# Editing a nanobody against UPF0434 protein KJ682_01630

The target is KJ682_01630, a small bacterial protein of the UPF0434 family.

Target sequence: MLDPKLLEILACPACRQPVTPDEAHAWLYCRKCAVRYRVEDGIPIMLVEEAEKWDPAREQAGPGTQDREQG

Starting nanobody: QVQLQESGGGLVQAGGSLRLSCTVSGRIDYMAEVGWFRQAAGKGREFVAAMLWSVGYTYHTDSVKGRFTISKDSAKNTMYLQMNSLKPEDTAVYYCAHSDSIGARRRPEYYINWGQGTQVTVSS

The two are predicted to dock like this:
Amino acid sequence: MLDPKLLEILACPACRQPVTPDEAHAWLYCRKCAVRYRVEDGIPIMLVEEAEKWDPAREQAGPGTQDREQG
Amino acid sequence: QVQLQESGGGLVQAGGSLRLSCTVSGRIDYMAEVGWFRQAAGKGREFVAAMLWSVGYTYHTDSVKGRFTISKDSAKNTMYLQMNSLKPEDTAVYYCAHSDSIGARRRPEYYINWGQGTQVTVSS
């Protein structure tokens, strides 16, 4: 888990906006750049070259939408 | 430009202690990382410990955890590595280095400024 004092200063290295951790503090998300940064051994890897693309709509929504019966 | 100068290396018996210093000159980004690497003869450079410069958050490689302590005197722009319970396998040239990127510890190429190194020799 990341130290709260560390989280207060973290910013996306590309756009300088605040990043948001997931619940497990394994990833730090930049919604503006649509990327995420891995946390390894309690250390955020805030390297632009190591960023992973992240699609907020796909990662959060999940594929579980089913046809609904109309009644 | 950021410049770094190490000092404090020497010869010490196993179980002994040494304190390394790294004086940093120039301006450092608030998300900068300053750290210690070491290189034993015939081996590559190995990460030892690092500090996030602005907030003093620190981390160490597992093999030195509990024995080495990294600290900073902000008034003197000097980082220290206190090395206790030294072992012969700690023998190496120790370098301090600076990166503008947090989390660079696994990627020496992200450390853009390096000191000249200081030799630490631990005899058994």
């Amino acid at each position: 888990m990341l130290d709260p004092k560390l989280l207060e200063i973290l910013a996306c290295p590309a756009c300088r906006q605040p990043v948001t951790p997931d619940e497990a503090h394994a990833w730090l998300y930049c919604r503006k750049c649509a990327v995420r940064y891995r946390v390894e051994d309690g250390i955020p890897i805030m390297l632009v070259e190591e960023a992973e693309k992240w699609d907020p709509a796909r990662e959060q929504a999940g594929p579980g939408t089913q046809d609904r019966e109309q009644g | 430009q950021v410049q770094l100068q190490e000092s404090g290396g020497g010869l010490v018996q196993a179980g002994g202690s040494l304190r390394l210093s790294c004086t940093v000159s120039g301006r450092i980004d608030y998300m900068a990382e300053v750290g210690w690497f070491r290189q034993a003869a015939g081996k590559g450079r190995e990460f030892v410990a690092a500090m996030l410069w602005s907030v003093g958050y620190t981390y160490h490689t597992d093999s030195v955890k509990g024995r080495f302590t990294i600290s900073k005197d902000s008034a003197k722009n000097t980082m220290y590595l206190q090395m206790n319970s030294l072992k012969p396998e700690d023998t190496a040239v120790y370098y301090c280095a600076h990166s503008d990127s947090i989390g660079a510890r696994r990627r020496p190429e992200y450390y853009i400024n390096w000191g000249q190194g200081t030799q630490v020799t631990v005899s058994s």

The target site is mostly loops. Its hydrophobic residues include helical L6 and I9 and the loop from I43 to L47, and its charged residues include D3, R16, R38, E40, D41 and E50.

Numbering is sequential along each chain, not by an antibody scheme. Every structure and outcome here is a computed view of the interface, not a laboratory measurement. Each mutant is compared with the parent sequence, the best design so far.

## G56D and D100E

Q: What do G56D in CDR2 and D100E in CDR3 do?

A: They give a predicted gain, and this mutant becomes the parent sequence. Neither position steadily touches the target before or after, so any effect is probably indirect. Binder Y57 now meets target I43 and binder S101 hydrogen-bonds to the target's M46 backbone, while binder I102 loses its packing against M46.

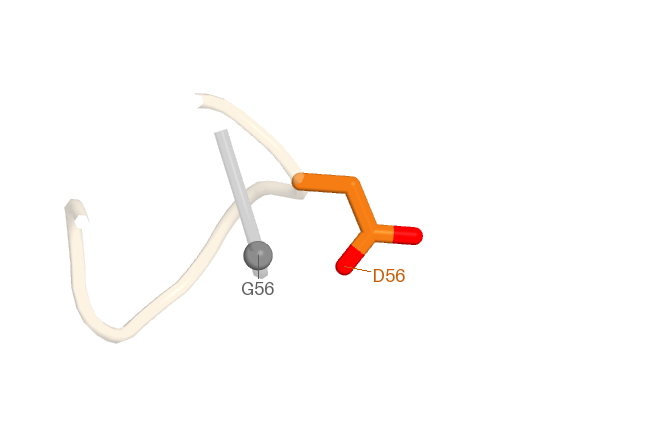
G56D, with no target residue near enough to draw; close-ups show old side chains gray, new ones orange and target residues blue. The close-ups each come from a single predicted structure, whose polar contacts are dashed; the text counts only contacts that most of the models share.

## Y30Q, M31F, G103V and Y110N

Q: How do Y30Q, M31F, G103V and Y110N fare?

A: They bring a large predicted loss. In the parent sequence, CDR1's Y30 rests on target I9 and its M31 on L10, A11 and M46, while CDR3's G103 skims target I43 to L47 and its Y110 hydrogen-bonds to E50. The mutant cannot be placed reliably, and no single edit can be blamed.

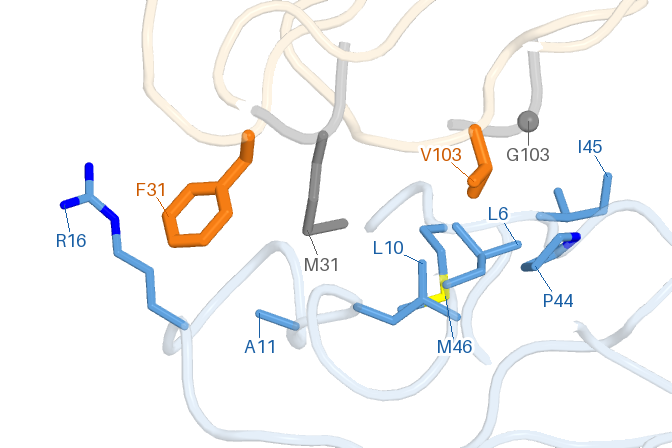
M31F and G103V beside target L10, A11, P44 and M46.

## Y57E, S101P, I102L and R105F

Q: What follows from Y57E, S101P, I102L and R105F?

A: This is a far poorer predicted binder, with no dependable modelled complex. F105 cannot keep R105's salt bridges to target E40 and D41. Proline may also distort CDR3 beside I102, whose backbone hydrogen-bonds to that of target M46.

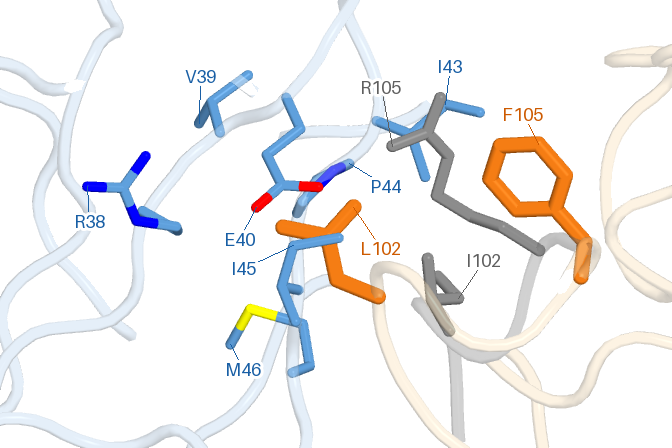
I102L and R105F, overlaid on the parent's pose, with target E40, I43, P44 and M46.

## D29R

Q: What does the CDR1 charge reversal D29R do?

A: It is predicted to be deleterious. D29 forms a salt bridge with target R16, whereas R29 puts a like charge there, so repulsion is a likely cause. Among other shifts, binder R105 loses its bridge to target D41.

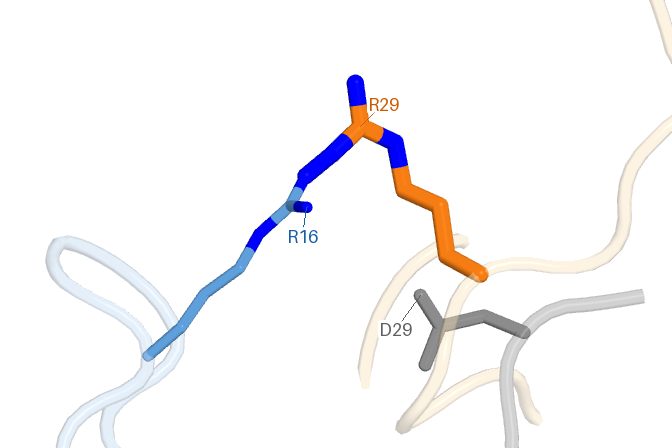
D29R beside target R16.

## A104N

Q: How does A104N in CDR3 fare?

A: It is a predicted loss. Both side chains only graze target L47, so local contacts do not explain it. Packing shifts elsewhere, and neighbouring R105 trades target I43 for I45 and loses its D41 salt bridge, suggesting a disturbed loop.

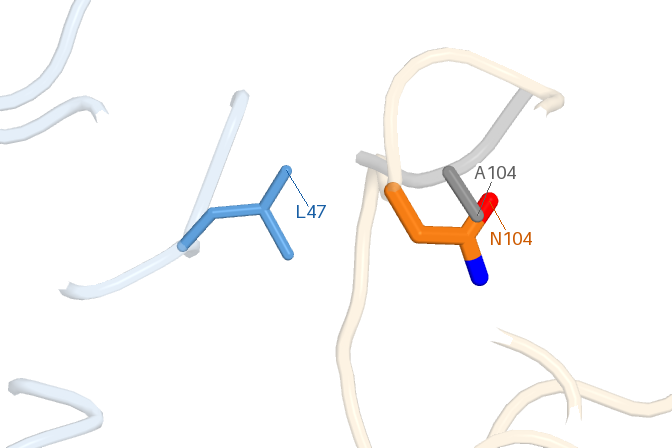
A104N beside target L47.

## Y110L

Q: What is the effect of Y110L in CDR3?

A: The edit is predicted to be damaging. Tyrosine lies against target L47, E49 and E50 and hydrogen-bonds to E50, while leucine merely brushes L47, probably for want of reach and a polar tip. The bonds from binder S101 to target M46 and binder R105 to target D41 also disappear.

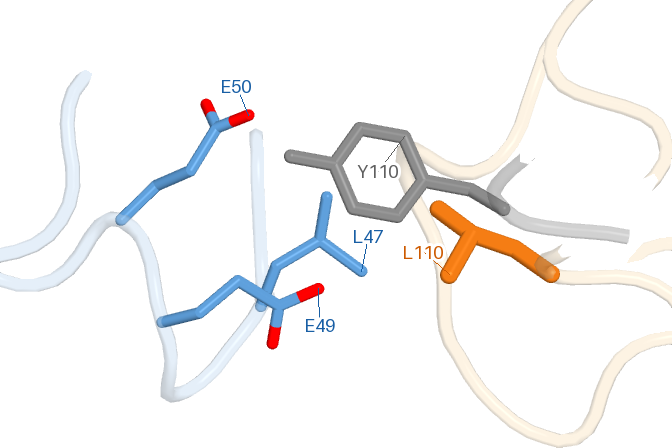
Y110L with target L47, E49 and E50.

## S101G and R107N

Q: What happens with S101G and R107N in CDR3?

A: The mutant is a poorer predicted binder, and its placement is uncertain. Glycine removes the serine side chain that bonds to the target's M46 backbone, and neutral asparagine cannot replace R107's salt bridge to target E50. Either could matter.

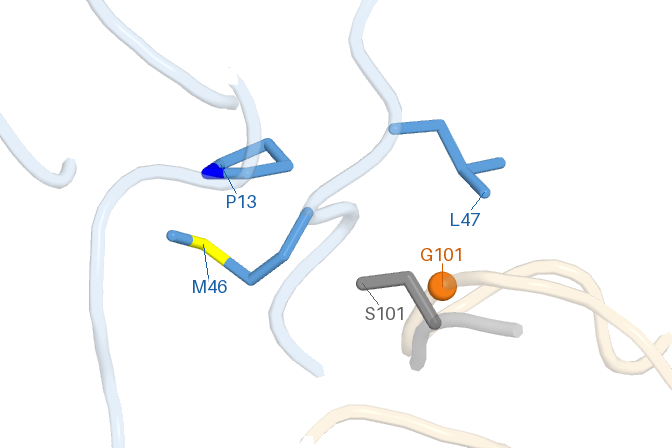
S101G with target P13, M46 and L47.

## Y30F, I102L, G103S and Y110R

Q: What do Y30F, I102L, G103S and Y110R do together?

A: They are predicted to be strongly deleterious, leaving no trustworthy binding geometry. Serine may crowd the target loop that binder G103 skims, and arginine may not reproduce the fit of Y110's ring against target L47, E49 and E50.

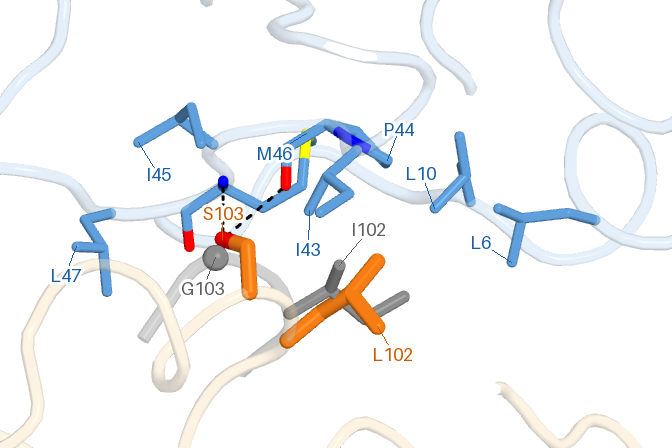
I102L and G103S with target L6, L10 and I43 to L47.

## V55Y

Q: How does V55Y in CDR2 fare?

A: It is predicted to be beneficial and joins the parent sequence. Valine contacts only target L6. Tyrosine keeps that contact, extends over D3 and K5, and hydrogen-bonds to D3. A broad ring with a polar tip appears to suit this partly hydrophobic, partly charged patch.

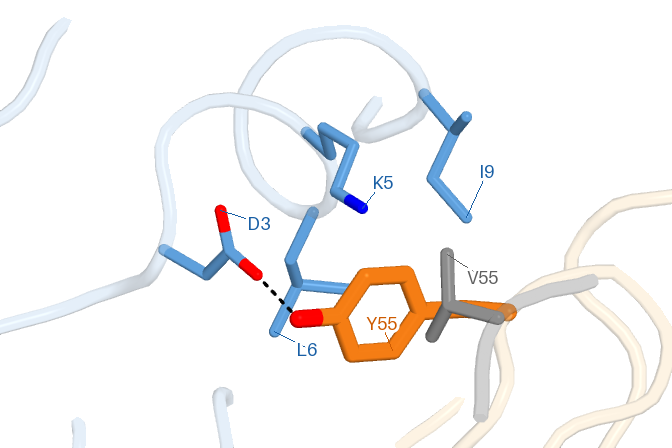
V55Y with target D3, K5, L6 and I9.

## S101I, I102N, G103N and R105K

Q: What comes of S101I, I102N, G103N and R105K?

A: The result is a large predicted loss, with no reliable complex to inspect. N102 puts a polar group where isoleucine meets target P44, and N103 adds bulk beside the same loop. Both plausibly mismatch this hydrophobic surface, though neither is tested alone.

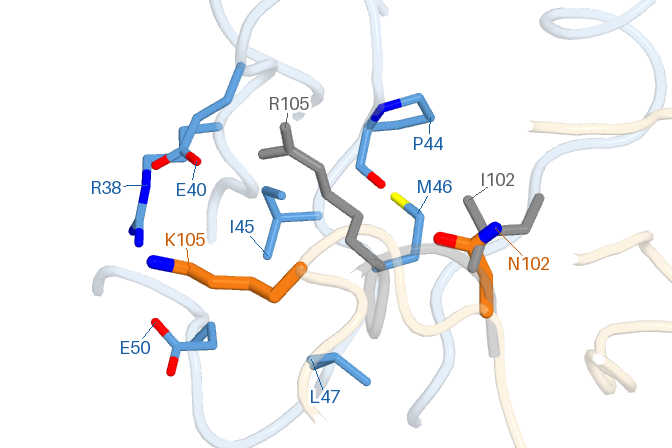
I102N and R105K with target E40, P44, I45 and M46.

## Y30F, S54D, Y55V and G103S

Q: How does a mutant with Y30F, S54D, Y55V and G103S compare?

A: It is a much poorer predicted binder and lacks a convincing placement. Y55V undoes the earlier gain, and F30 lacks the hydroxyl that probably supplies Y30's bond to the target's I9 backbone. D54 also adds charge where serine grazes that hydrophobic residue.

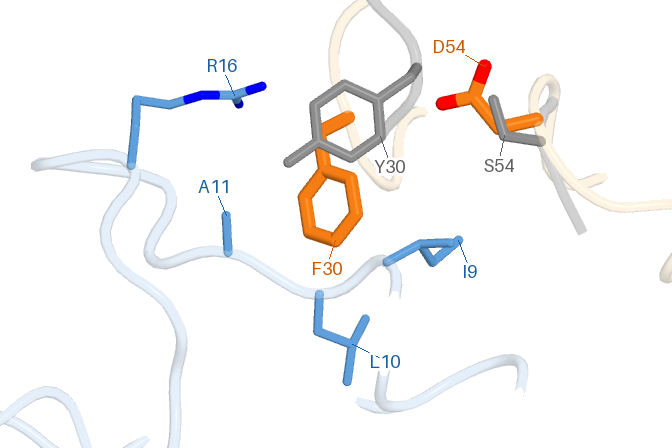
Y30F and S54D, overlaid on the parent's pose, with target I9, L10, A11 and R16.

## Y55F, Y57F, S101G and Y110N

Q: What do Y55F, Y57F, S101G and Y110N do?

A: They are predicted to be severely damaging. Binder F55 moves to target I9 and loses the D3 hydrogen bond, while binder F57 leaves target I43 for D3, K5, L6 and I9. Binder G101 loses the M46 bond, and N110 keeps a bond to target E50 but covers only L47. The cost may be shared.

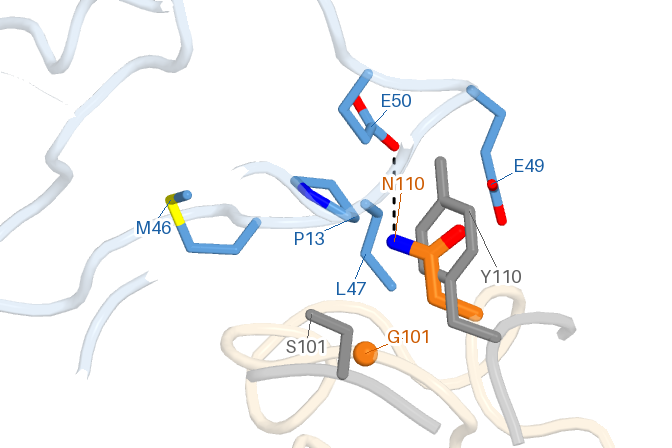
Y110N and S101G with target M46, L47, E49 and E50.

## G103F and Y110H

Q: What is the outcome of G103F and Y110H?

A: The predicted loss is large, and the binding geometry is unresolved. A phenyl ring may not fit where glycine runs along target I43 to L47, and histidine may fall short of tyrosine's reach to target E50.

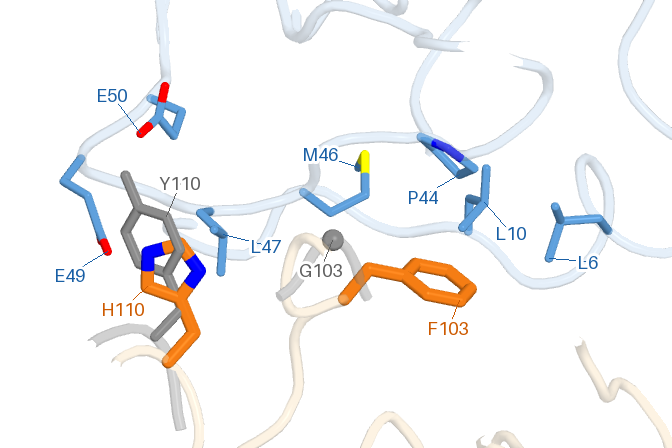
G103F and Y110H with target P44, M46, L47 and E50.

## Y30P, L52I, S101F and I102M

Q: What happens with Y30P, L52I, S101F and I102M?

A: This mutant is a better predicted binder and becomes the parent sequence. F101 exchanges serine's hydrogen bond for packing against target P13 and M46. M102 keeps the target P44 contact and M46 backbone bond, and adds packing with L6, L10, I43 and M46. I52 settles against target I43 instead of grazing L6, while P30 gives up most contact with target I9. Fuller hydrophobic coverage probably outweighs the lost bonds, but no edit is isolated.

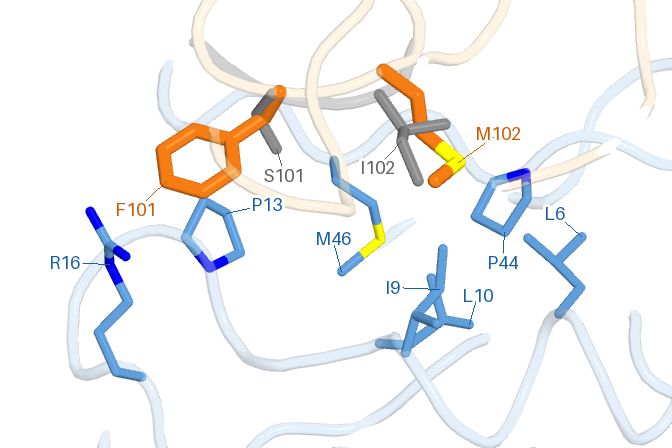
I102M and S101F with target L6, L10, P13, P44 and M46.

## Y57D

Q: How does Y57D in CDR2 fare?

A: It is predicted to be deleterious. Both residues contact target I43, which binder Y59 now also reaches, so contacts alone do not explain it. Aspartate may be a poor match for a hydrophobic residue near the target's acidic D41.

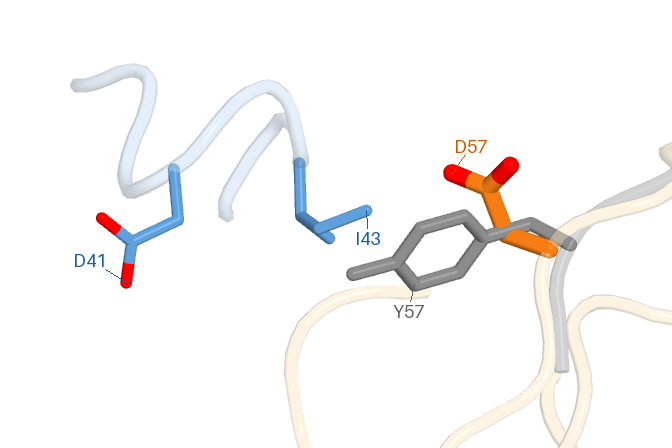
Y57D with target D41 and I43.

## I52Y, S54F, Y57W and R107H

Q: What follows from I52Y, S54F, Y57W and R107H?

A: They cause a large predicted loss. W57 still meets target I43, but Y52 only brushes I43 and P44, and F54 and H107 make no lasting contact. Salt bridges from binder R107 to target E50 and binder R105 to target D41 vanish, which may contribute.

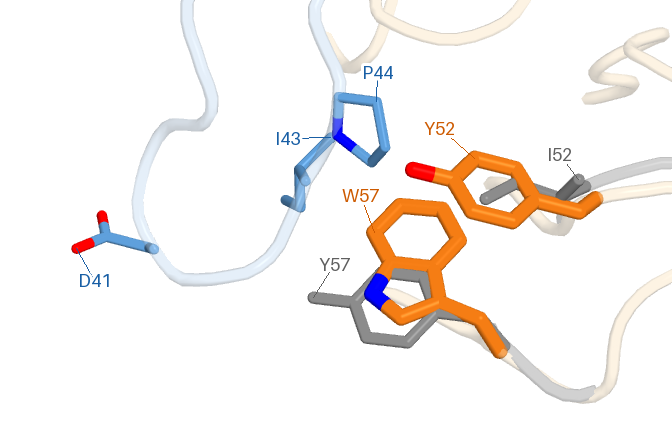
Y57W and I52Y with target D41, I43 and P44.

## D29S, Y57D, R105K and R107H

Q: What do D29S, Y57D, R105K and R107H do?

A: They are predicted to be highly damaging, and the mutant cannot be positioned with confidence. Y57D is already unfavorable alone, and the other edits alter the salt-bridge partners of target R16, E40, D41 and E50, plausibly adding to the cost.

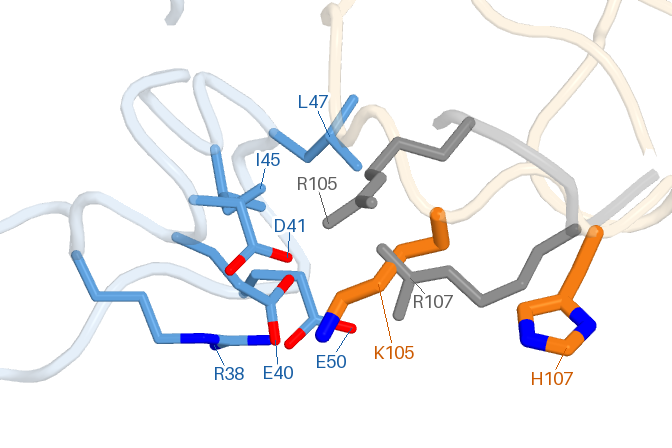
R105K and R107H, overlaid on the parent's pose, with target R38, E40, D41 and E50.

## The resulting design

The best design carries Y30P, L52I, V55Y, G56D, D100E, S101F and I102M. It is a far better predicted binder than the starting nanobody, with moderate confidence in its modelled interface.

Final sequence: QVQLQESGGGLVQAGGSLRLSCTVSGRIDPMAEVGWFRQAAGKGREFVAAMIWSYDYTYHTDSVKGRFTISKDSAKNTMYLQMNSLKPEDTAVYYCAHSEFMGARRRPEYYINWGQGTQVTVSS

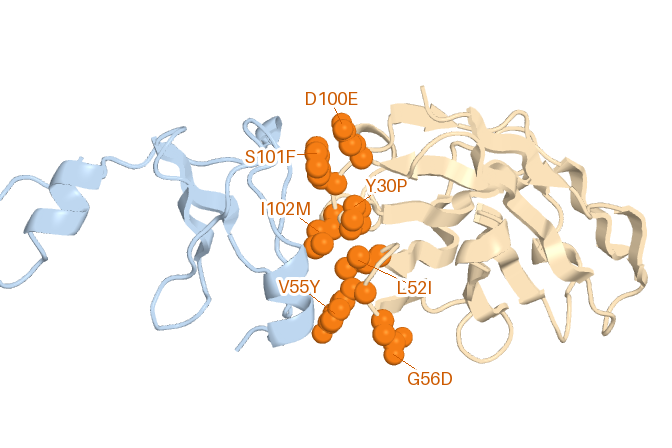
The final complex, with the target pale blue, the binder pale orange and side chains that differ from the start as orange spheres.

## What this target wants

The predictions favor a hydrophobic center: binder M31, F101 and M102 around target M46, a backbone hydrogen bond from position 102, and binder I52 and Y57 against target I43. They favor tyrosines at binder positions 55 and 110, combining packing with hydrogen bonds to target D3 and E50. They also favor matched charges: binder D29 with target R16, R105 with E40 and D41, and R107 with E50.

Single edits argue against arginine at binder position 29, aspartate at 57, asparagine at 104 and leucine at 110. Glycine looks safest at 103, since every mutant replacing it shows a large predicted loss, although each carries other edits too.